Side-chain swaps in a minibinder against a head-tail adaptor protein

The target was the head-tail adaptor protein from Eubacteriales.

Target sequence: MWDEQIELIKTNQEGDDAGDCIQTEGQSRKVFIIKKEISQNEFYKAHSEGFKIALKFEMNAFEYENEMKVKYEGITYNVIRTFKNNELIEITVGSETHGTT

Starting binder sequence: SPSERYIAKLSPVQRRFLRVILNFIRRNARRGDIANLEFALAFLRSLRREYRHEPDKVRATDALIREAERILRRLRQ

Co-folded model of the target and the binder:
């Protein structure tokens, strides 16, 4: 239903007045995707990396520009893994959402 | 329809992907959502450039572009 598009969110690295590097959300853009089932093994791997929710999307590889964040159905996820398969790329994303608290 | 016939000539993965876009176009046509149709059209034109050396993909992409353009012309009248 809502699995036709995600927003790919670029992150920018900026300095503040104290000279520290911070990451900010930059330009976002929508791309078409196919949402794929995540296997039990993929779920446990994401969970071992600290993510409570993991999703997998497939899209044209040329559309992915190494964005580190993805917005889907109002939730921002971190990109955990990518796997290019010919002209398509699978992106596994995870969230440390508050499903347990 | 011409879009569905051209999509059918593609690999299973490519068919699924272009089907997603086609369904988006048709849904937003029923809604009269010009902005989403313009987004889909721009996306398809970018896709066409990427597919420029793949004749079957170009033909399928062009069919979707023509369908989106027809819908937009109707809605903008």
């Amino acid at each position: 239903m809502w699995d036709e598009q995600i927003e790919l969110i670029k992150t920018n690295q900026e300095g503040d007045d104290a000279g520290d590097c911070i990451q900010t959300e930059g330009q976002s853009r929508k791309v078409f995707i196919i949402k794929k089932e995540i296997s039990q093994n993929e779920f446990y791997k994401a969970h071992s990396e600290g993510f409570k929710i993991a999703l997998k999307f497939e899209m044209n590889a040329f559309e992915y520009e190494n964005e580190m964040k993805v917005k889907y159905e109002g939730i921002t996820y971190n990109v955990i893994r990518t796997f290019k398969n010919n002209e398509l790329i699978e992106i596994t994303v995870g969230s440390e959402t508050h499903g347990t608290t | 329809s011409p879009s569905e016939r051209y999509i059918a000539k593609l690999s299973p993965v490519q068919r699924r992907f272009l089907r997603v876009i086609l369904n988006f176009i048709r849904r937003n046509a029923r809604r009269g959502d010009i902005a989403n149709l313009e987004f889909a059209l721009a996306f398809l034109r970018s896709l066409r450039r990427e597919y420029r050396h793949e004749p079957d993909k170009v033909r399928a992409t062009d069919a979707l572009i023509r369908e989106a353009e027809r819908i937009l012309r109707r809605l903008r009248q």

All structures and effects on binding described here were computed, not measured, and reflect how a structure prediction model judged the interface.

1. The starting design served as the first reference. Arg16Val replaced an arginine on the binder's second helix that lay against the target's Ile34. The variant was predicted to bind more weakly and was set aside. It could not be placed on the target with confidence, so the contacts offered no explanation, although valine's branched side chain is generally a poor fit for a helix.

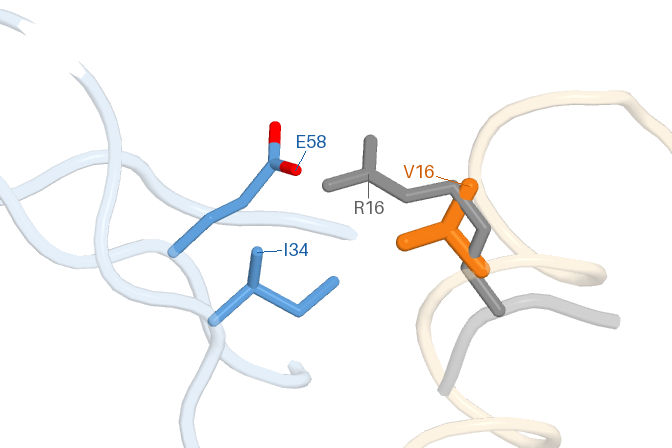
Arg16Val beside the target's Ile34 and Glu58, with the old side chain in gray, the new one in orange and target residues in blue. The close-ups each come from a single predicted structure, whose polar contacts are dashed; some don't hold up in repeat predictions, and the text doesn't count them.

2. Phe17Asp/Ile21Val/Phe43Val altered the second and third helices. Phe17 had rested on the target's Ile33, Ile34, Glu58 and Met59, Ile21 on its Phe32, and Phe43 on its Val31, Phe32 and Glu63. Computed binding fell steeply, and no reliable pose emerged. Lost nonpolar surface and an acid placed near the target's Glu58 were plausible causes, but the swaps could not be separated.

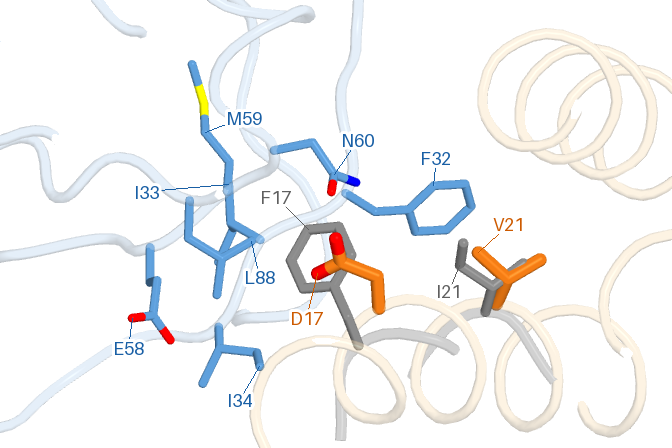
Phe17Asp and Ile21Val, laid onto the earlier design's pose, near target residues including Phe32, Ile34 and Glu58.

3. Phe43Tyr added a hydroxyl to the third-helix ring that touched the target's Val31, Phe32 and Glu63. This design was predicted to bind more tightly and became the reference. Tyrosine kept those contacts and formed a hydrogen bond to Glu63, while the binder's Phe17 drew away from the target's Ile33, Ile34 and Met59. A polar group probably suited a site bordered by a carboxylate.

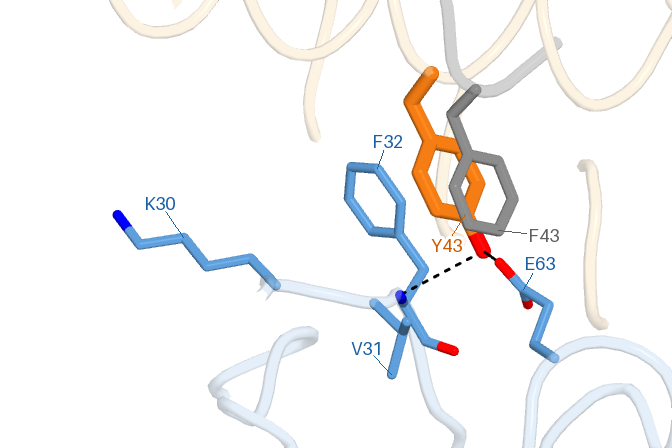
Phe43Tyr with the target's Lys30, Val31, Phe32 and Glu63.

4. Tyr43Lys exchanged that tyrosine, with its packing and its hydrogen bond to the target's Glu63, for a flexible cation. The variant scored level with the reference, which was retained. Lysine lay along the target's Phe32, formed a salt bridge with Glu63 and donated a hydrogen bond to the Lys30 backbone, but also approached the like-charged Arg29. These effects may have balanced, and a ring appeared unnecessary here.

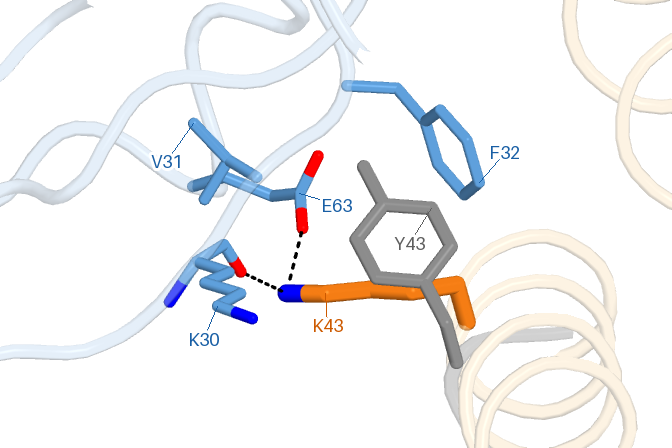
Tyr43Lys with the target's Lys30, Val31, Phe32 and Glu63.

5. Ser11Tyr/Tyr43Phe/Lys57Gln involved a loop serine that grazed the target's Glu87, the tyrosine bonded to its Glu63, and a fourth-helix lysine paired with Glu87. The combination scored far below the reference. Neither Tyr11 nor Gln57 held a lasting target contact, and Phe43 touched the target's Phe32 and Glu63 without a hydrogen bond. Trial 3 suggested that the missing hydroxyl explained part of the loss, and the broken salt bridge may have added to it.

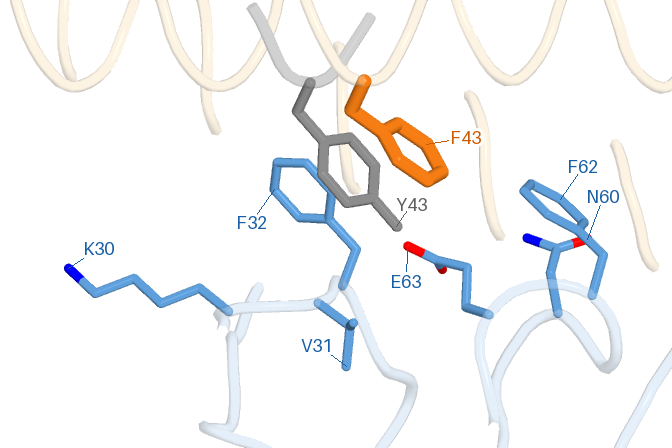
Tyr43Phe among target residues including Val31, Phe32 and Glu63.

6. Phe39Arg put a charge on the third helix where a ring had covered the target's Gln5, Lys30 and Phe32. Computed binding went down. The arginine lost that packing and sat near the positive charge of Lys30, so poorer surface coverage, perhaps compounded by repulsion, was the likely cause.

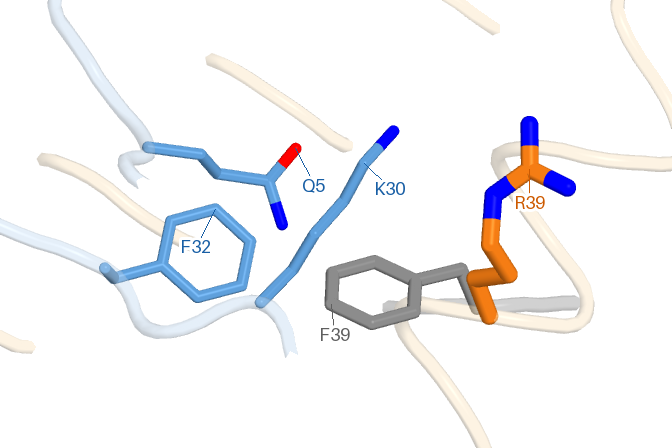
Phe39Arg with the target's Gln5, Lys30 and Phe32.

7. Tyr43Val placed a small nonpolar residue where tyrosine had reached the target's Val31, Phe32 and Glu63. Weaker binding was predicted. Of these partners valine kept only Phe32, though the binder's Phe17 regained the target's Ile34. Like phenylalanine, valine had no polar group, which may have been a drawback at this site.

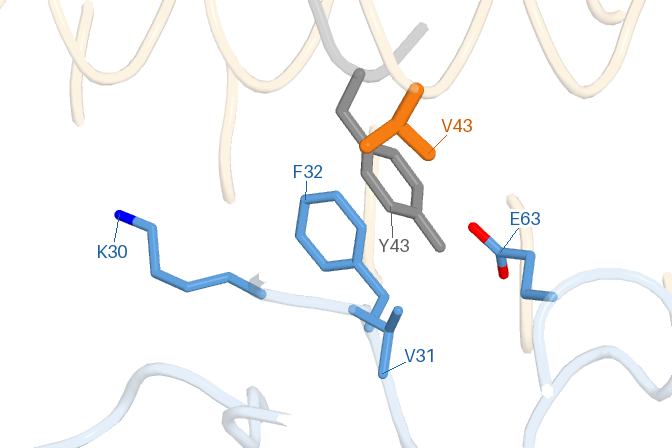
Tyr43Val with the target's Lys30, Val31, Phe32 and Glu63.

8. Tyr43Thr replaced the same tyrosine, again in contact with the target's Val31, Phe32 and Glu63, with a small hydroxyl-bearing residue. Computed binding was essentially unchanged, and tyrosine stayed. Threonine touched only Phe32, while the binder's Phe17 recovered the target's Ile33, Ile34 and Met59. A direct bond to Glu63 was therefore dispensable. Since threonine and valine have similar shapes, polarity or the restored packing may have made the difference.

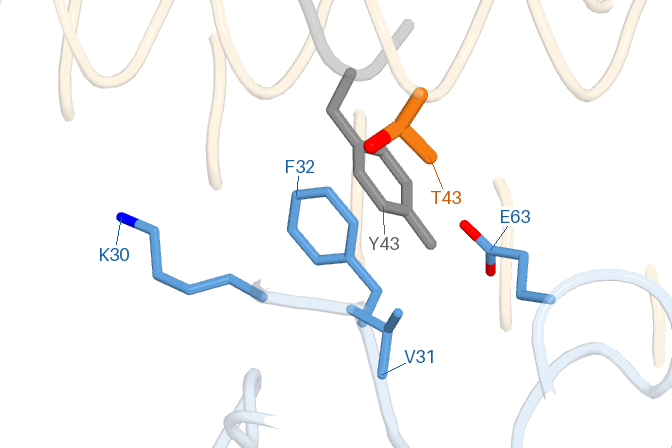
Tyr43Thr with the target's Lys30, Val31, Phe32 and Glu63.

9. Arg16Gly/Ile21Leu/Arg27Tyr changed the second helix, where Arg16 brushed the target's Ile34, Ile21 met its Phe32 and Arg27 formed a salt bridge with its Glu4. The variant scored about even with the reference and was not adopted. Gly16 and Leu21 kept similar contacts. Tyr27 and the binder's Phe24 settled against the target's Trp2, and the binder's Val20 reached Phe32, possibly offsetting the lost ion pair. Because glycine also disfavors helices, its tolerance here left the result of trial 1 unexplained.

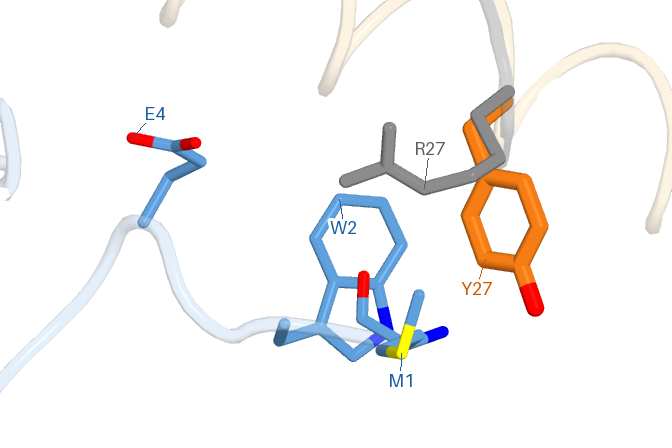
Arg27Tyr with the target's Met1, Trp2 and Glu4.

10. Arg27Gln/Phe39Asp/Tyr43Phe replaced the arginine paired with the target's Glu4, the ring over its Gln5, Lys30 and Phe32, and the tyrosine bonded to its Glu63. The design was predicted to bind much more weakly, and its placement was uncertain. Earlier single swaps made the lost ring at binder position 39 and the lost hydroxyl at 43 reasonable suspects, though their shares were unknown.

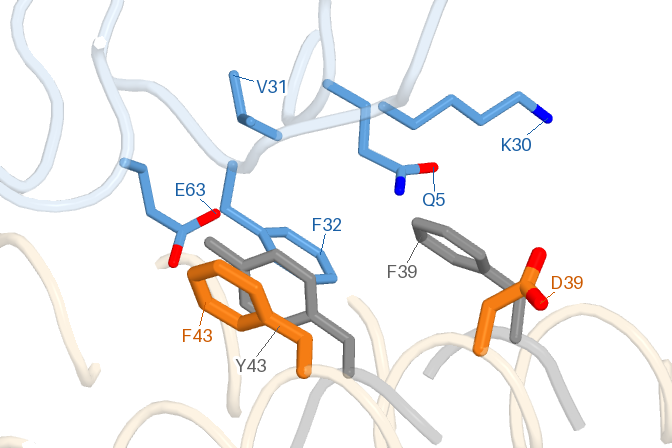
Tyr43Phe and Phe39Asp with the target's Gln5, Lys30, Val31, Phe32 and Glu63.

11. Arg16Tyr/Phe24Leu/Tyr43Phe affected the light contact with the target's Ile34, a second-helix ring lying on its Gln5 and Phe32, and the hydrogen bond to its Glu63. Computed binding dropped sharply, with no dependable pose to inspect. Leucine may have covered less of the target than Phe24 had, but that swap was not tested alone.

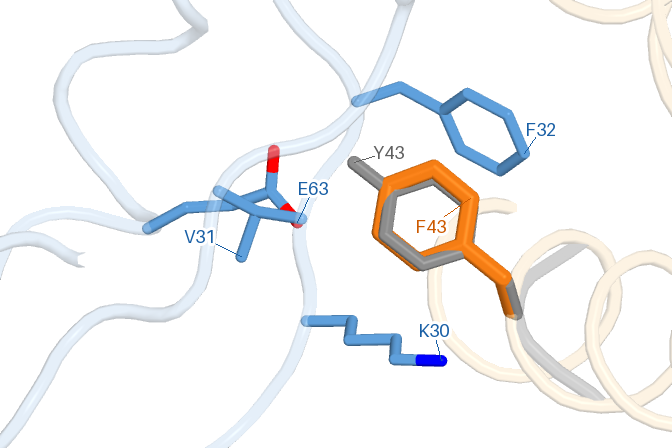
Tyr43Phe, laid onto the earlier design's pose, with the target's Lys30, Val31, Phe32 and Glu63.

12. Val20Ala trimmed a second-helix residue that packed against the target's Glu4. The variant scored far below the reference. Alanine only skimmed the target's Trp2 and Phe32, the salt bridge from the binder's Arg27 to Glu4 disappeared, and the binder's Phe17 picked up the target's Leu88. Since trial 9 had tolerated the loss of that bridge, the likelier explanation was that valine's bulk helped seat the helix.

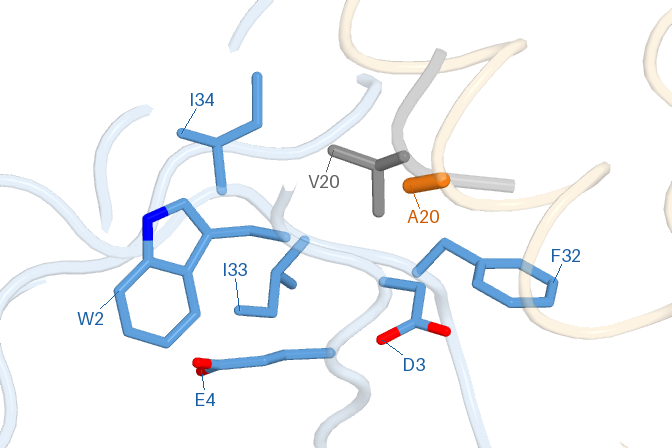
Val20Ala among target residues including Trp2, Glu4, Phe32 and Ile34.

13. Arg16Phe/Glu50Val/Tyr51Phe replaced the arginine near the target's Ile34 and two third-helix residues: Glu50, which lay on the target's Phe62, and Tyr51, which hydrogen-bonded to its Asn60. Much weaker binding was predicted. Phe16 packed against Ile34 and Val50 still met Phe62, but Phe51 had no persistent partner. The lost hydrogen bond was a possible cause, and the added hydrophobicity evidently did not rescue the combination.

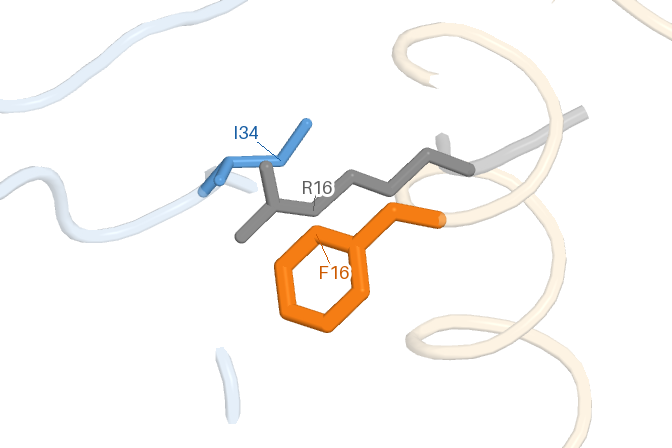
Arg16Phe beside the target's Ile34.

14. Val13Gln/Tyr43Arg/Leu47Trp changed a second-helix valine touching the target's Leu88, the tyrosine at its Val31, Phe32 and Glu63, and a third-helix leucine on its Phe62. Computed binding went up, and this design became the reference. Gln13 kept the Leu88 contact, Arg43 lay along Phe32 and formed a salt bridge with Glu63, and Trp47 rested on the target's Asn60. The binder's Phe17 also gained the target's Ile33, Ile34 and Glu58. Arginine fitted the apparent preference for polarity at 43, but no single swap could be credited.

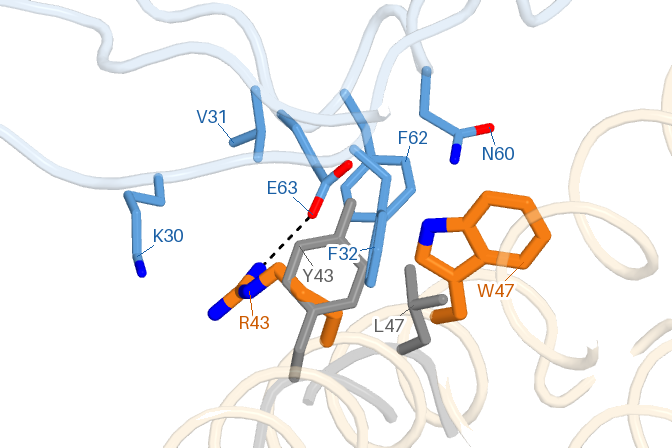
Tyr43Arg and Leu47Trp among target residues including Phe32, Asn60, Phe62 and Glu63.

15. Glu54Arg reversed the charge of a binder loop residue that sat close to the target's similarly charged Glu87. The variant scored on a par with the reference and was not kept. Arginine formed a salt bridge with Glu87, and the binder's Arg31 gained contact with the target's Met1. Water may have screened the loop's charges enough that the pairing mattered little.

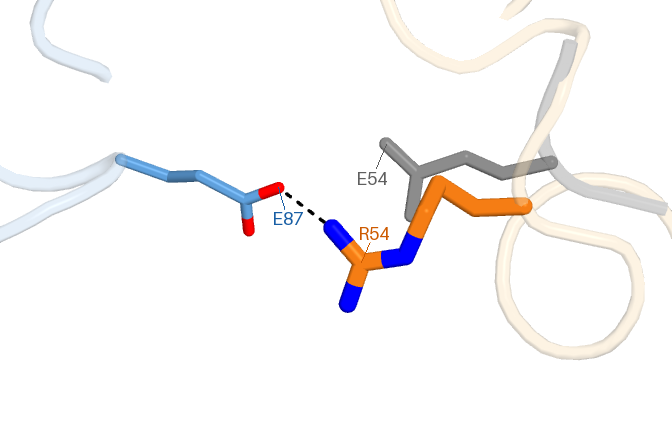
Glu54Arg beside the target's Glu87.

16. Arg27Lys substituted another cation for the second-helix arginine paired with the target's Glu4. Predicted binding held steady, and arginine remained. Lysine paired with the target's Asp3 instead, while the binder's Phe17 lost touch with the target's Glu58. The neighboring acids appeared to be interchangeable partners.

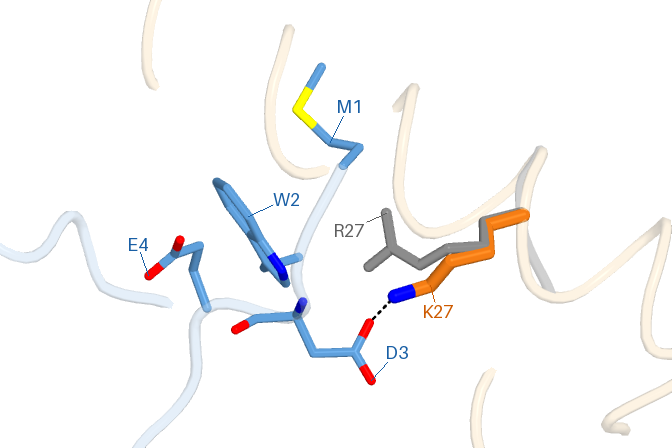
Arg27Lys with the target's Met1, Trp2, Asp3 and Glu4.

17. Phe39Gln introduced a neutral polar residue for the ring that now spanned the target's Gln5, Lys30, Val31 and Phe32. The design was predicted to bind more weakly. Glutamine hydrogen-bonded to Gln5 but gave up the packing. The binder's Trp47 gained a hydrogen bond to the target's Glu63, and Arg43 moved near the target's like-charged Arg29. Since both arginine and glutamine fell short at 39, loss of the broad nonpolar face was the probable common cause.

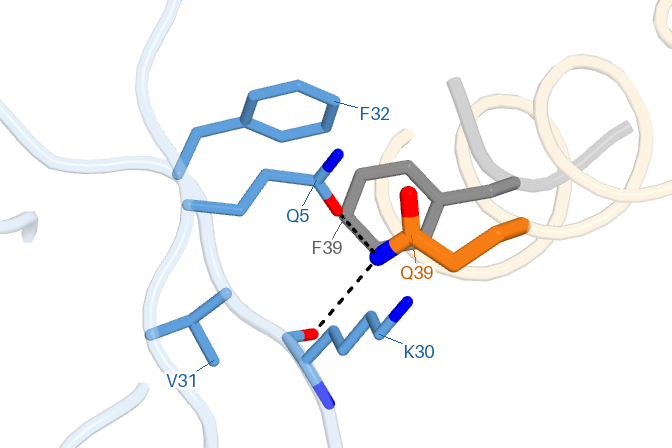
Phe39Gln with the target's Gln5, Lys30, Val31 and Phe32.

18. Phe17His altered the second-helix ring then touching the target's Phe32, Ile33, Ile34, Glu58, Met59 and Leu88. The variant scored above the reference and took its place. Histidine still packed against Ile34, Glu58, Met59 and Leu88, and it added a hydrogen bond to Glu58, while the binder's Arg16 lost a salt bridge to that acid. Elsewhere, the binder's Phe24 gained the target's Glu4 and Tyr51 packed on its Asn60, whereas Phe39 left the target's Val31 and Ala40 left its Phe32. A ring able to donate a hydrogen bond probably suited this partly greasy, partly acidic site.

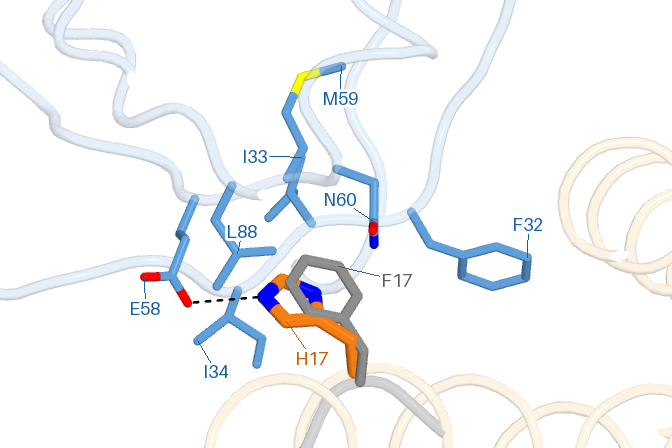
Phe17His among target residues including Ile34, Glu58, Met59 and Leu88.

19. Arg31Thr shortened a second-helix residue that lay against the target's Met1. Computed binding showed no clear change, and the reference stood. Threonine made no stable target contact, and the binder's Arg16 slipped off the target's Ile34. The contact at the target's terminus apparently contributed little.

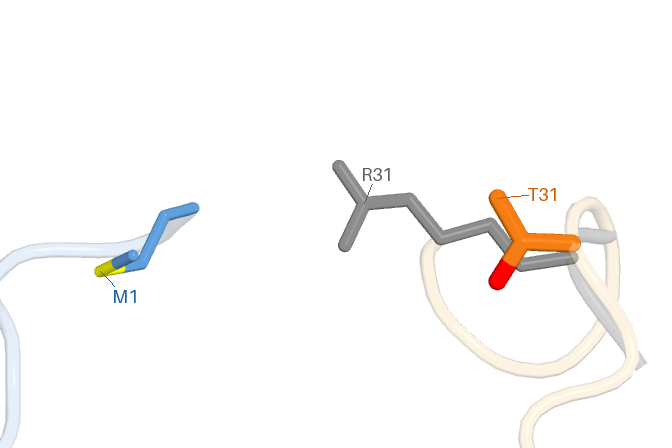
Arg31Thr beside the target's Met1.

The best design was that of trial 18, which differed from the start by Val13Gln/Phe17His/Phe43Arg/Leu47Trp. It was predicted to bind far more tightly than the starting design, and its interface was modelled with confidence.

Final binder sequence: SPSERYIAKLSPQQRRHLRVILNFIRRNARRGDIANLEFALARLRSWRREYRHEPDKVRATDALIREAERILRRLRQ

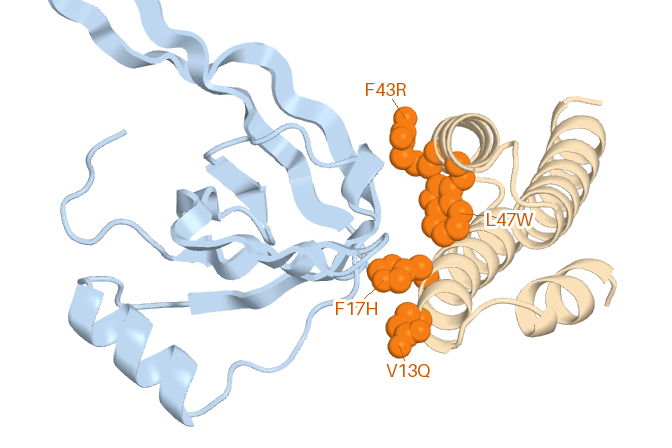
The final complex, with the target in pale blue, the binder in pale orange and the side chains that differ from the start as orange spheres.

The predictions favored a binder that covered the target's Phe32 and its neighbors with nonpolar side chains from the second and third helices. The clearest needs were phenylalanine at binder position 39, over the target's Gln5, Lys30 and Phe32, and valine rather than alanine at 20, against the target's Glu4 and Ile34. The binder's Ile21 and Phe24 completed this patch, though neither was varied alone.

Where packing met an acidic group, the predictions favored side chains with polar character. Histidine suited binder position 17, beside the target's Glu58. At 43, near the target's Glu63, tyrosine, lysine and threonine scored alike and did better than phenylalanine or valine. Arginine there, Gln13 on the target's Leu88 and Trp47 on its Asn60 and Phe62 were supported only as a set. The binder's Tyr51, bonded to the target's Asn60, and Lys57, paired with its Glu87, seemed worth keeping, also on evidence from combined swaps.

The swaps tried at binder positions 27, 31 and 54 made little difference on their own, even when one created a salt bridge. The predictions argued against a polar residue at 39, alanine at 20, a purely nonpolar residue at 43 and valine at 16.